# Design review: a nanobody against a DUF2087 domain

The binder covers a patch of mixed character: helices offering greasy side chains between charged ones, bordered by loops that expose backbone. The target is a DUF2087 domain-containing protein from Actinomycetota, and the binder is a nanobody. Nothing here was measured in a lab: the structures are computed, and each effect on binding is called from a structure prediction model's own confidence in the interface.

Target: MDGLRGFVSDGRLLRLPARQSKRRVVLAHLALSFEPGRRFPEKEVDVVLRAWCAGGETDHVAVRRHLVDEGLLSRADGVYWRSGGWVDVLG

Starting nanobody: EVQLVESGGGQVETGGSLRLSCQASGSISRFNAMAWFRQRPGKEREFVATILKDGNDITYGSSVKGRFTISRDNAKSTVYLQMNSLKPEDTAVYYCYAQRGITPSWGQGTQVTVSS

A model of the two together, with the target as the first chain:
């Protein structure tokens, strides 16, 4: 909760932290929006992330890229899932 | 907890129109986004349209752009999907969706069937 102060307010992402450790905390919070074990087409991911990013300083495409780069979401062929979800387990 | 209830589905001939409604049990002004998704037979759920809180940021799926219009009425706590020029491939269960923070709300869905 305290790691989110200044960055997340009322269901919106105001800005991403510059420091990677704080940024990962904020991104991990946003990743909770994606239920483990479910597949998300990119356009559904973008609905979620546009809702978070509206009125803030960060573009939703950048957030999507960070979620993948930080290992919080996995993707293949335009489909996303929480890392360690059904696709990673099923192999 | 906010409940979403869709209505306005039904059967219509190709080229016809339907208007779906999604009524929320509470104020929709608190959600950062409202959206419609649909699930066609044997397919994964797909994005149809979204409207952000301020009403000016609207996005459509490519297969419905130009034919469908999303709108909202905050006073009635309702989001609408006007569907024109319907095609058989629009046959699906249509789901209302609302997002605020982490947990989305989903409606139970309304069936739309477009006959040839």
């Amino acid at each position: 909760m305290d790691g989110l102060r200044g960055f997340v307010s009322d269901g919106r992402l105001l800005r991403l932290p510059a420091r990677q450790s704080k940024r990962r905390v904020v991104l991990a919070h946003l990743a909770l929006s994606f239920e483990p074990g479910r597949r998300f087409p990119e356009k559904e991911v973008d609905v979620v992330l546009r809702a978070w990013c509206a009125g803030g300083e960060t573009d939703h495409v950048a957030v999507r890229r960070h979620l993948v780069d930080e290992g919080l979401l996995s993707r293949a062929d335009g489909v996303y899932w929480r890392s360690g979800g059904w696709v990673d387990v099923l192999g | 907890e906010v409940q979403l209830v869709e209505s306005g589905g039904g059967q219509v001939e190709t080229g016809g129109s339907l208007r779906l409604s999604c009524q929320a049990s509470g104020s929709i002004s608190r959600f950062n986004a409202m959206a419609w998704f649909r699930q066609r037979p044997g397919k994964e759920r797909e994005f149809v349209a979204t409207i952000l809180k301020d009403g000016n940021d609207i996005t459509y799926g490519s297969s419905v752009k130009g034919r469908f219009t999303i709108s909202r009425d905050n006073a009635k706590s309702t989001v609408y999907l006007q569907m024109n020029s319907l095609k058989p491939e629009d046959t699906a269960v249509y789901y209302c969706y609302a997002q605020r923070g982490i947990t989305p709300s989903w409606g139970q869905g309304t069936q739309v069937t477009v006959s040839s």

Residues are numbered sequentially along each chain, not by an antibody scheme. In the starting model, the binder's CDR3 residue Ile102 packs on the target's His29, Leu32 and Trp52. CDR2 lies near the target's Arg50, with Asp57 forming a salt bridge to it. CDR1 reaches the loop at the target's Gly11 and Arg12, and framework residues Phe37 and Phe47 pack around the target's Val47. Each candidate below changes the best design so far.

## I102M

Ile102, in CDR3, packs on the target's His29, Leu32 and Trp52. The change swaps it for another hydrophobic residue, longer and unbranched.

Probably, I102M leaves the binder binding the target far less tightly, so the starting design stays. The model settles on no reliable placement for Met102. The pocket may be sensitive to side-chain shape, not just greasiness.

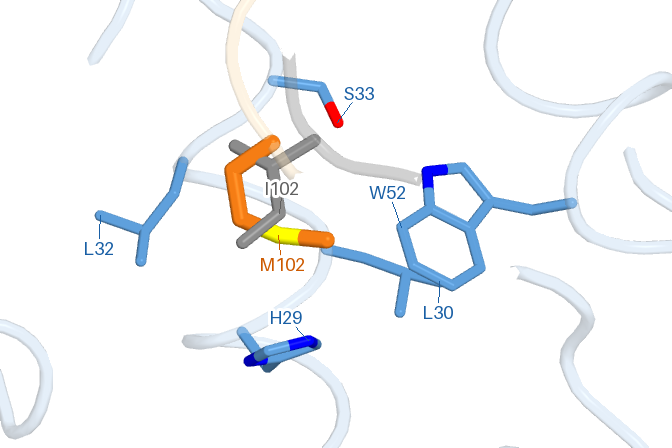
I102M, with the old side chain in gray, the new one in orange and the target's His29, Leu32 and Trp52 among the residues in blue. Each close-up shows one of several predicted models, with close polar atoms joined by dashes; the text goes by what most predictions agree on, which may be fewer bonds.

## L52K

Leu52, in CDR2, packs on the target's Arg50. The change puts a positive charge there.

The L52K form of the binder is predicted to grip the target far less tightly, and it is dropped. No trustworthy pose emerges. A likely reason is repulsion between Lys52 and the target's Arg50.

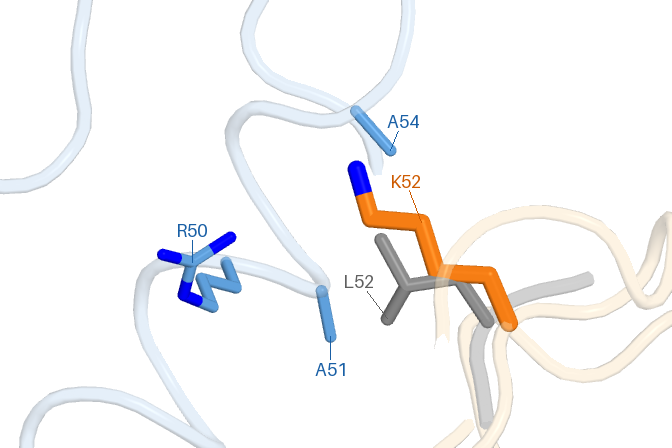
L52K laid onto the earlier design's pose, near the target's Arg50, Ala51 and Ala54.

## A35Y

Ala35, at the end of CDR1, only grazes the target's Val47. The change replaces a very small side chain with a large aromatic one.

If we introduce A35Y, what we will see, by prediction, is much looser binding; the starting design stands. The interface is no longer modelled with confidence, perhaps because there is little room for the added bulk.

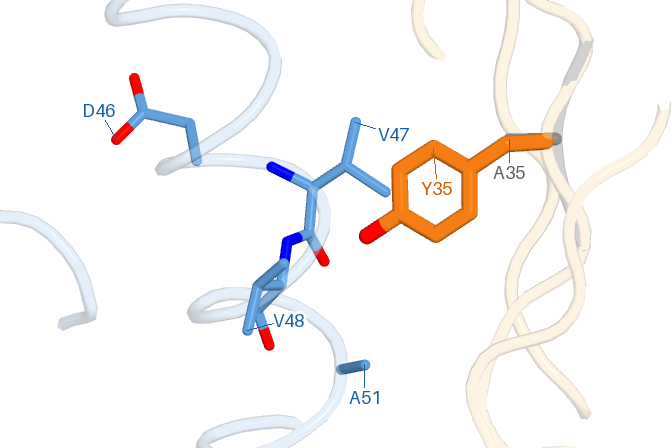
A35Y laid onto the earlier design's pose, near the target's Val47, Val48 and Ala51.

## N32Q + D57R

Two changes come together. Asn32, in CDR1, hydrogen-bonds to the target's Arg12 and the backbone of Gly11, and packs on Ala51. Asp57, in CDR2, has its salt bridge with the target's Arg50.

With N32Q + D57R in place, the binder appears to fall far short of the best design so far, which is kept. This prediction has no dependable pose. Arg57 would set like charges together at the target's Arg50, a plausible problem, but the pair cannot show which change matters.

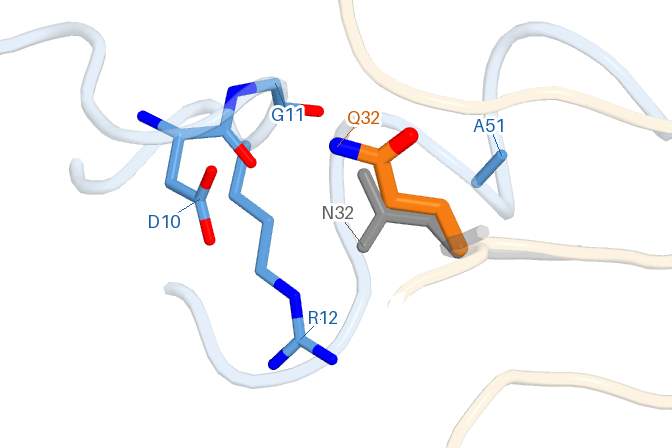
N32Q laid onto the earlier design's pose, near the target's Asp10, Gly11, Arg12 and Ala51.

## N32D + Y97W

Asn32 changes again, now to an acid, with the same starting contacts on the target's Gly11, Arg12 and Ala51. Alongside it, Tyr97 in CDR3, which packs on the target's Val47, becomes a larger aromatic.

There is reason to expect that N32D + Y97W makes binding to the target much weaker, and the pair is not carried forward. The model cannot place the new side chains reliably. Asp32 could suffer from the acidic Asp10 nearby, though Trp97 may equally be at fault.

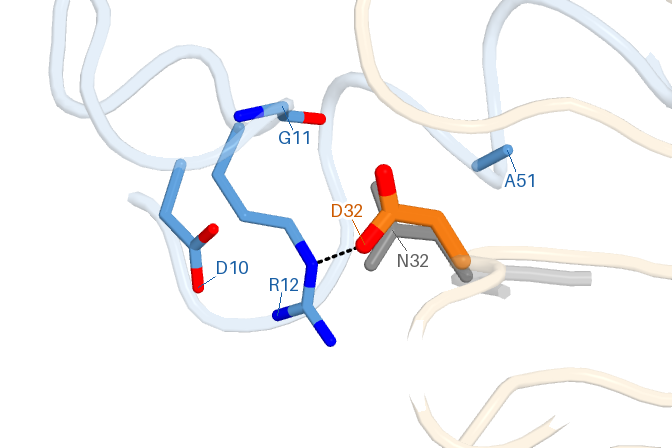
N32D near the target's Asp10, Gly11, Arg12 and Ala51.

## G101R

Gly101, in CDR3, lightly touches the target's Gly11, Ser33 and Trp52. The change adds a long, charged side chain where there was none.

Applied to the best design so far, G101R is predicted to disfavor binding strongly, so it is set aside. No convincing pose is found; the likeliest explanation is size, in a spot that glycine fills without a side chain.

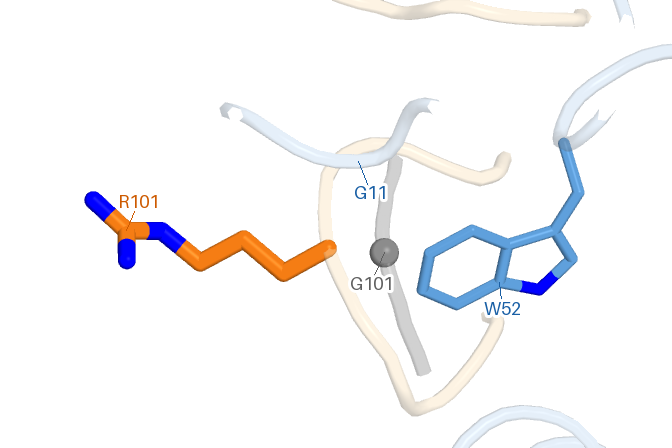
G101R near the target's Gly11 and Trp52.

## L52R

Leu52 still packs on the target's Arg50. This change, like L52K, brings in a positive charge.

Probably, L52R leaves the binder binding the target far less tightly, and Leu52 stays. Again the placement is unreliable, which fits the same inference: a second positive charge is unwelcome beside the target's Arg50.

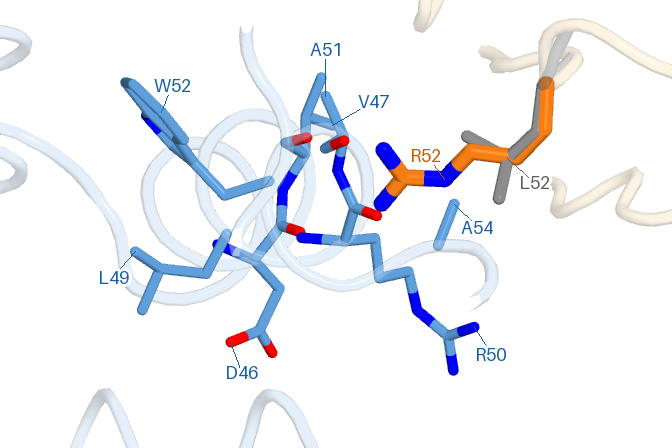
L52R laid onto the earlier design's pose, near the target's Val47, Arg50 and Ala51.

## L52F

The same leucine, packed on the target's Arg50, now becomes an uncharged aromatic.

The L52F form of the binder is predicted to grip the target about as tightly, so the best design so far is unchanged. Phe52 packs on the target's Arg50 and Ala51. Asn32 trades its bond to Arg12 for one to the backbone of Ala51. Without added charge, a larger side chain seems tolerable here.

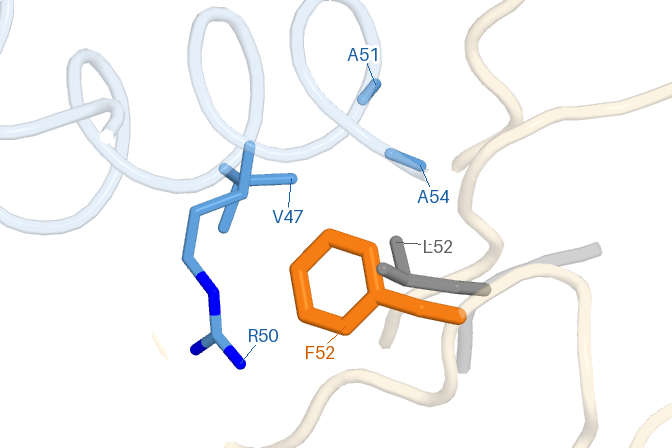
L52F near the target's Val47, Arg50, Ala51 and Ala54.

## R30Y

Arg30, in CDR1, has no steady contact with the target. The change removes its charge and adds an aromatic ring.

If we introduce R30Y, what we will see, by prediction, is tighter binding, and the change is carried forward. Tyr30 makes no steady contact either. Elsewhere, the binder's Arg100 now packs on the target's Asp10 and hydrogen-bonds to its backbone, but the contacts do not explain how residue 30 brings this about.

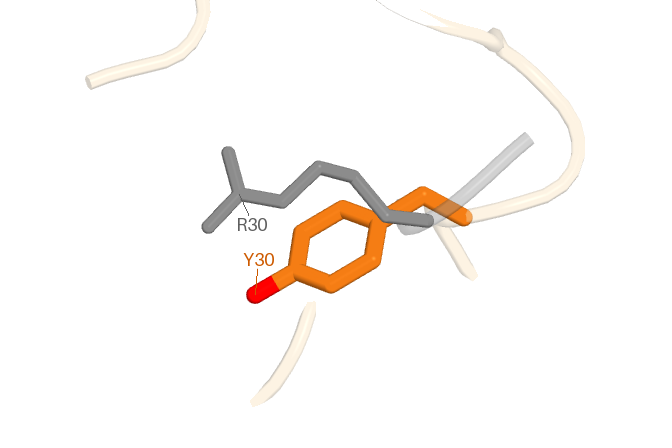
R30Y, at a position with no target residue close enough to draw.

## K53V + Y97P

Lys53, in CDR2, sits near the like-charged Arg12 of the target. Tyr97, in CDR3, packs on the target's Val47. One change removes a charge; the other replaces an aromatic with proline.

With K53V + Y97P in place, the binder appears to fall far behind the best design so far, which is retained. The pose is not credible. Losing the aromatic at 97 may be the costlier half, but the pair does not isolate it.

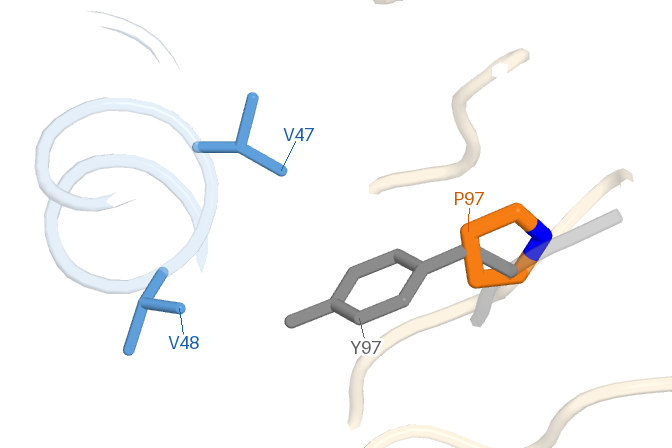
Y97P near the target's Val47 and Val48.

## T50H

Thr50, in CDR2, packs on the target's Val47. The change brings in a larger, ring-bearing side chain.

There is reason to expect that T50H makes binding to the target neither clearly stronger nor weaker, so Thr50 remains. His50 packs on the target's Val47 and Arg50. Gln99 gains a hydrogen bond to the backbone of Val48 and Asn32 one to that of Asp10, while Arg100 loses its own there. These gains and losses may offset each other.

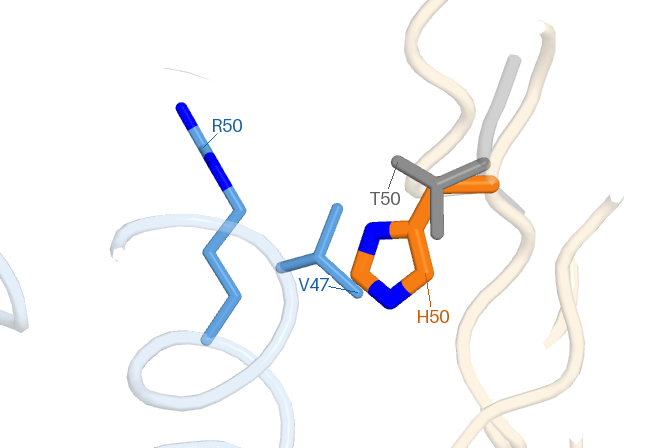
T50H near the target's Val47 and Arg50.

## P104K

Pro104, late in CDR3, has no steady contact with the target. The change gives it a long, positively charged side chain.

Applied to the best design so far, P104K is predicted to favor binding strongly, and it is carried forward. Lys104 forms a salt bridge with the target's Glu35 and hydrogen-bonds to the backbone of Ser33. Opposite charges meeting at a previously unused position are the likely reason.

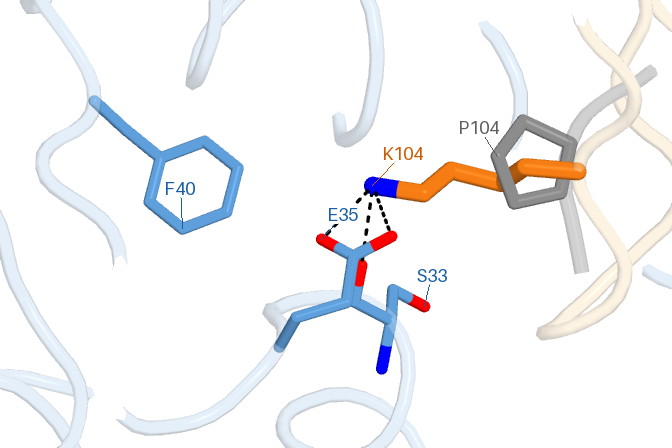
P104K near the target's Ser33, Glu35 and Phe40.

## R100G

Arg100, in CDR3, packs on the target's Asp10 and forms a salt bridge with it. The change removes the whole side chain.

Probably, R100G leaves the binder binding the target less tightly, so Arg100 stays. Gly100 has no steady contact. New contacts appear elsewhere, including a hydrogen bond from Gly101's backbone to the target's Trp52, but they seem not to repay the lost charge pairing.

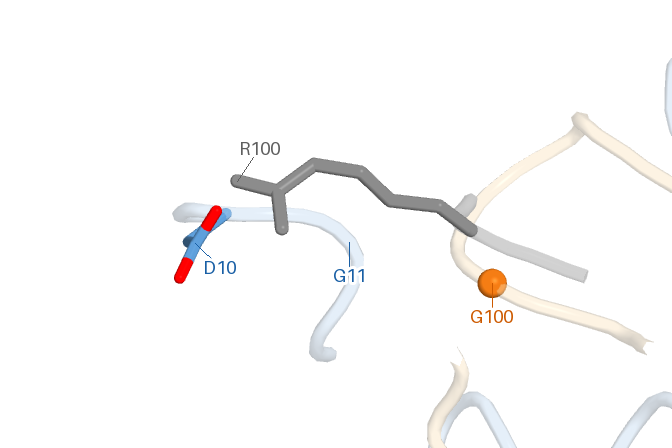
R100G near the target's Asp10 and Gly11.

## N32E + R100G

R100G returns, again giving up the salt bridge with the target's Asp10, now joined by a change at Asn32. That asparagine hydrogen-bonds to the backbones of the target's Asp10 and Gly11 and packs on Arg12.

The N32E + R100G form of the binder is predicted to grip the target less tightly, and neither change is kept. Glu32 does form a salt bridge with the target's Arg12, yet Gly100 again touches nothing steadily. R100G alone was also predicted to weaken binding, so Glu32 at least does not appear to rescue it.

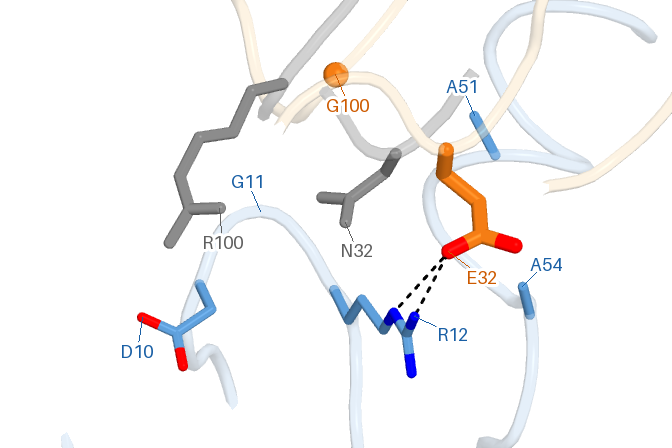
N32E + R100G near the target's Asp10, Gly11 and Arg12.

## N32S

Asn32, with the same contacts on the target's Asp10, Gly11 and Arg12, changes by itself to a smaller polar residue.

If we introduce N32S, what we will see, by prediction, is nearly steady binding, and Asn32 is kept. Ser32 packs on the target's Ala51 and makes none of the old hydrogen bonds, which suggests that those bonds are not decisive.

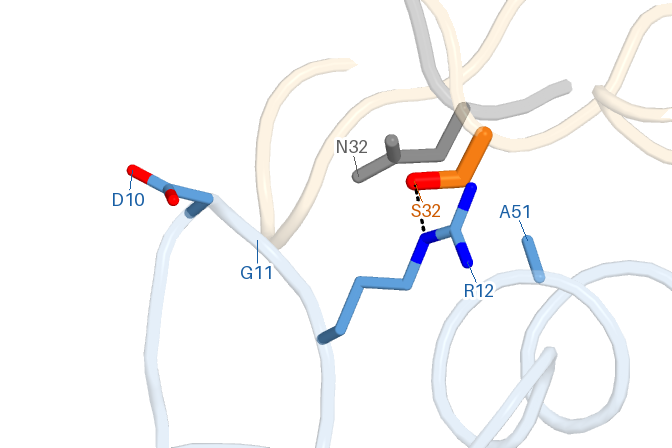
N32S near the target's Asp10, Gly11, Arg12 and Ala51.

## T59Y + I102L

Thr59, in CDR2, hydrogen-bonds to the target's Arg50 and becomes a large aromatic. Ile102 packs on the target's His29, Leu32 and Trp52 and becomes its isomer, leucine.

With T59Y + I102L in place, the binder appears to outbind the best design so far, and both changes are carried forward. Tyr59 packs on the target's Arg50, while Asp57 loses its salt bridge there. Leu102 keeps its predecessor's contacts and adds Ser33. Broader packing may help, but credit cannot be divided between the two.

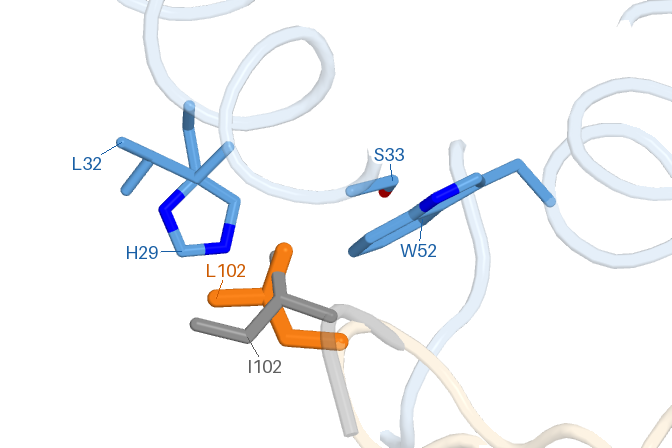
I102L near the target's His29, Leu32, Ser33 and Trp52.

## R100K

Arg100 packs on the target's Asp10 and pairs with its charge. The change keeps the positive charge on a different side chain.

There is reason to expect that R100K makes binding to the target neither clearly stronger nor weaker, so Arg100 stays. Lys100 keeps both the packing and the salt bridge, while Asn32 loses its bonds to the backbones of Asp10 and Gly11. Positive charge is probably what counts at 100.

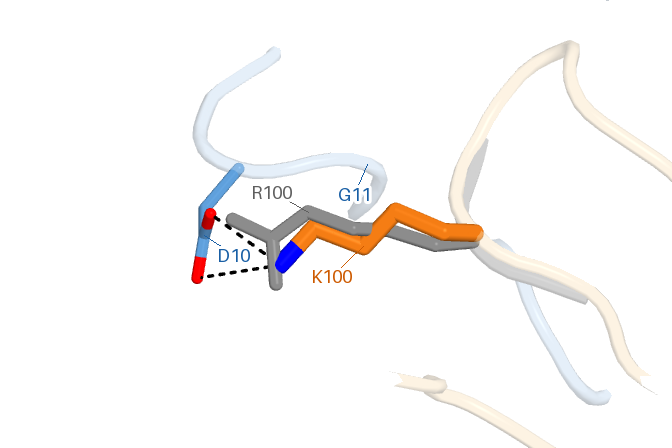
R100K near the target's Asp10 and Gly11.

## Q99F

Gln99, in CDR3, hydrogen-bonds to the backbone of the target's Val48 and packs on Val48 and Ala51. The change trades its polar group for an aromatic ring.

Applied to the best design so far, Q99F is predicted to disfavor binding strongly, and Gln99 remains. Phe99 packs on the target's Val47, Val48 and Ala51 but cannot replace the hydrogen bond. Tyr97 also loses its packing on Val47. The lost polar contact is a likely part of the cost.

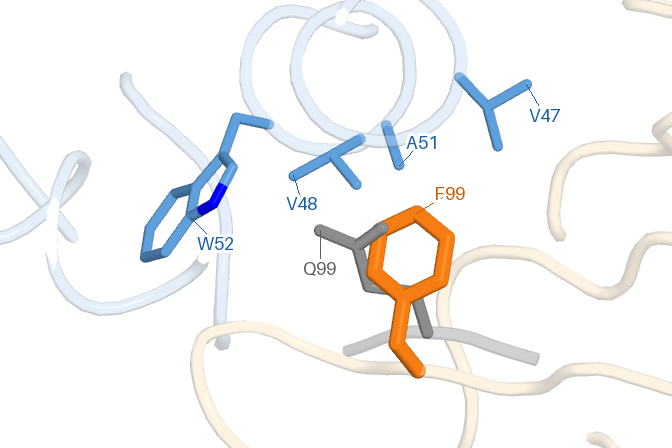
Q99F near the target's Val47, Val48 and Ala51.

## The resulting design

The best design carries R30Y, P104K, T59Y and I102L. It is predicted to bind far better than the starting nanobody, with a confidently modelled interface.

Final nanobody: EVQLVESGGGQVETGGSLRLSCQASGSISYFNAMAWFRQRPGKEREFVATILKDGNDIYYGSSVKGRFTISRDNAKSTVYLQMNSLKPEDTAVYYCYAQRGLTKSWGQGTQVTVSS

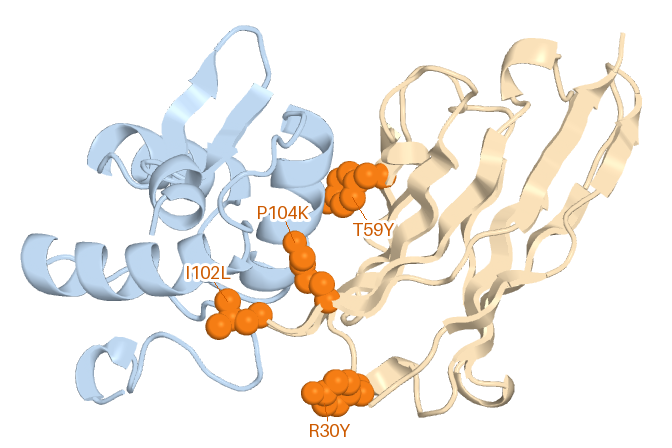
The whole final complex, with the target in pale blue, the binder in pale orange and the changed side chains as orange spheres.

## What this target wants from a binder

The predictions favor a CDR3 that combines a greasy anchor with well-placed charge. At 102, a branched hydrophobic residue suits the pocket of His29, Leu32 and Trp52; leucine came in with T59Y, so its own benefit is unproven, and methionine looks poor. Positions 100 and 104 favor positive side chains, facing the target's Asp10 and Glu35 respectively. Position 99 favors a polar residue able to reach the backbone of Val48, and 101 favors glycine over arginine.

Around the target's Arg50, the predictions favor uncharged residues at 52, where leucine and phenylalanine fare alike, and warn against lysine or arginine. Tyrosine at 59 is promising but untested alone. Position 35 favors a small residue over tyrosine. Position 32 tolerates serine, while its other replacements were tried only in combination. Keeping Tyr97 is the cautious choice, since both candidates that altered it fared badly with a second change present. Tyrosine at 30 is favored too, for reasons the contacts leave open.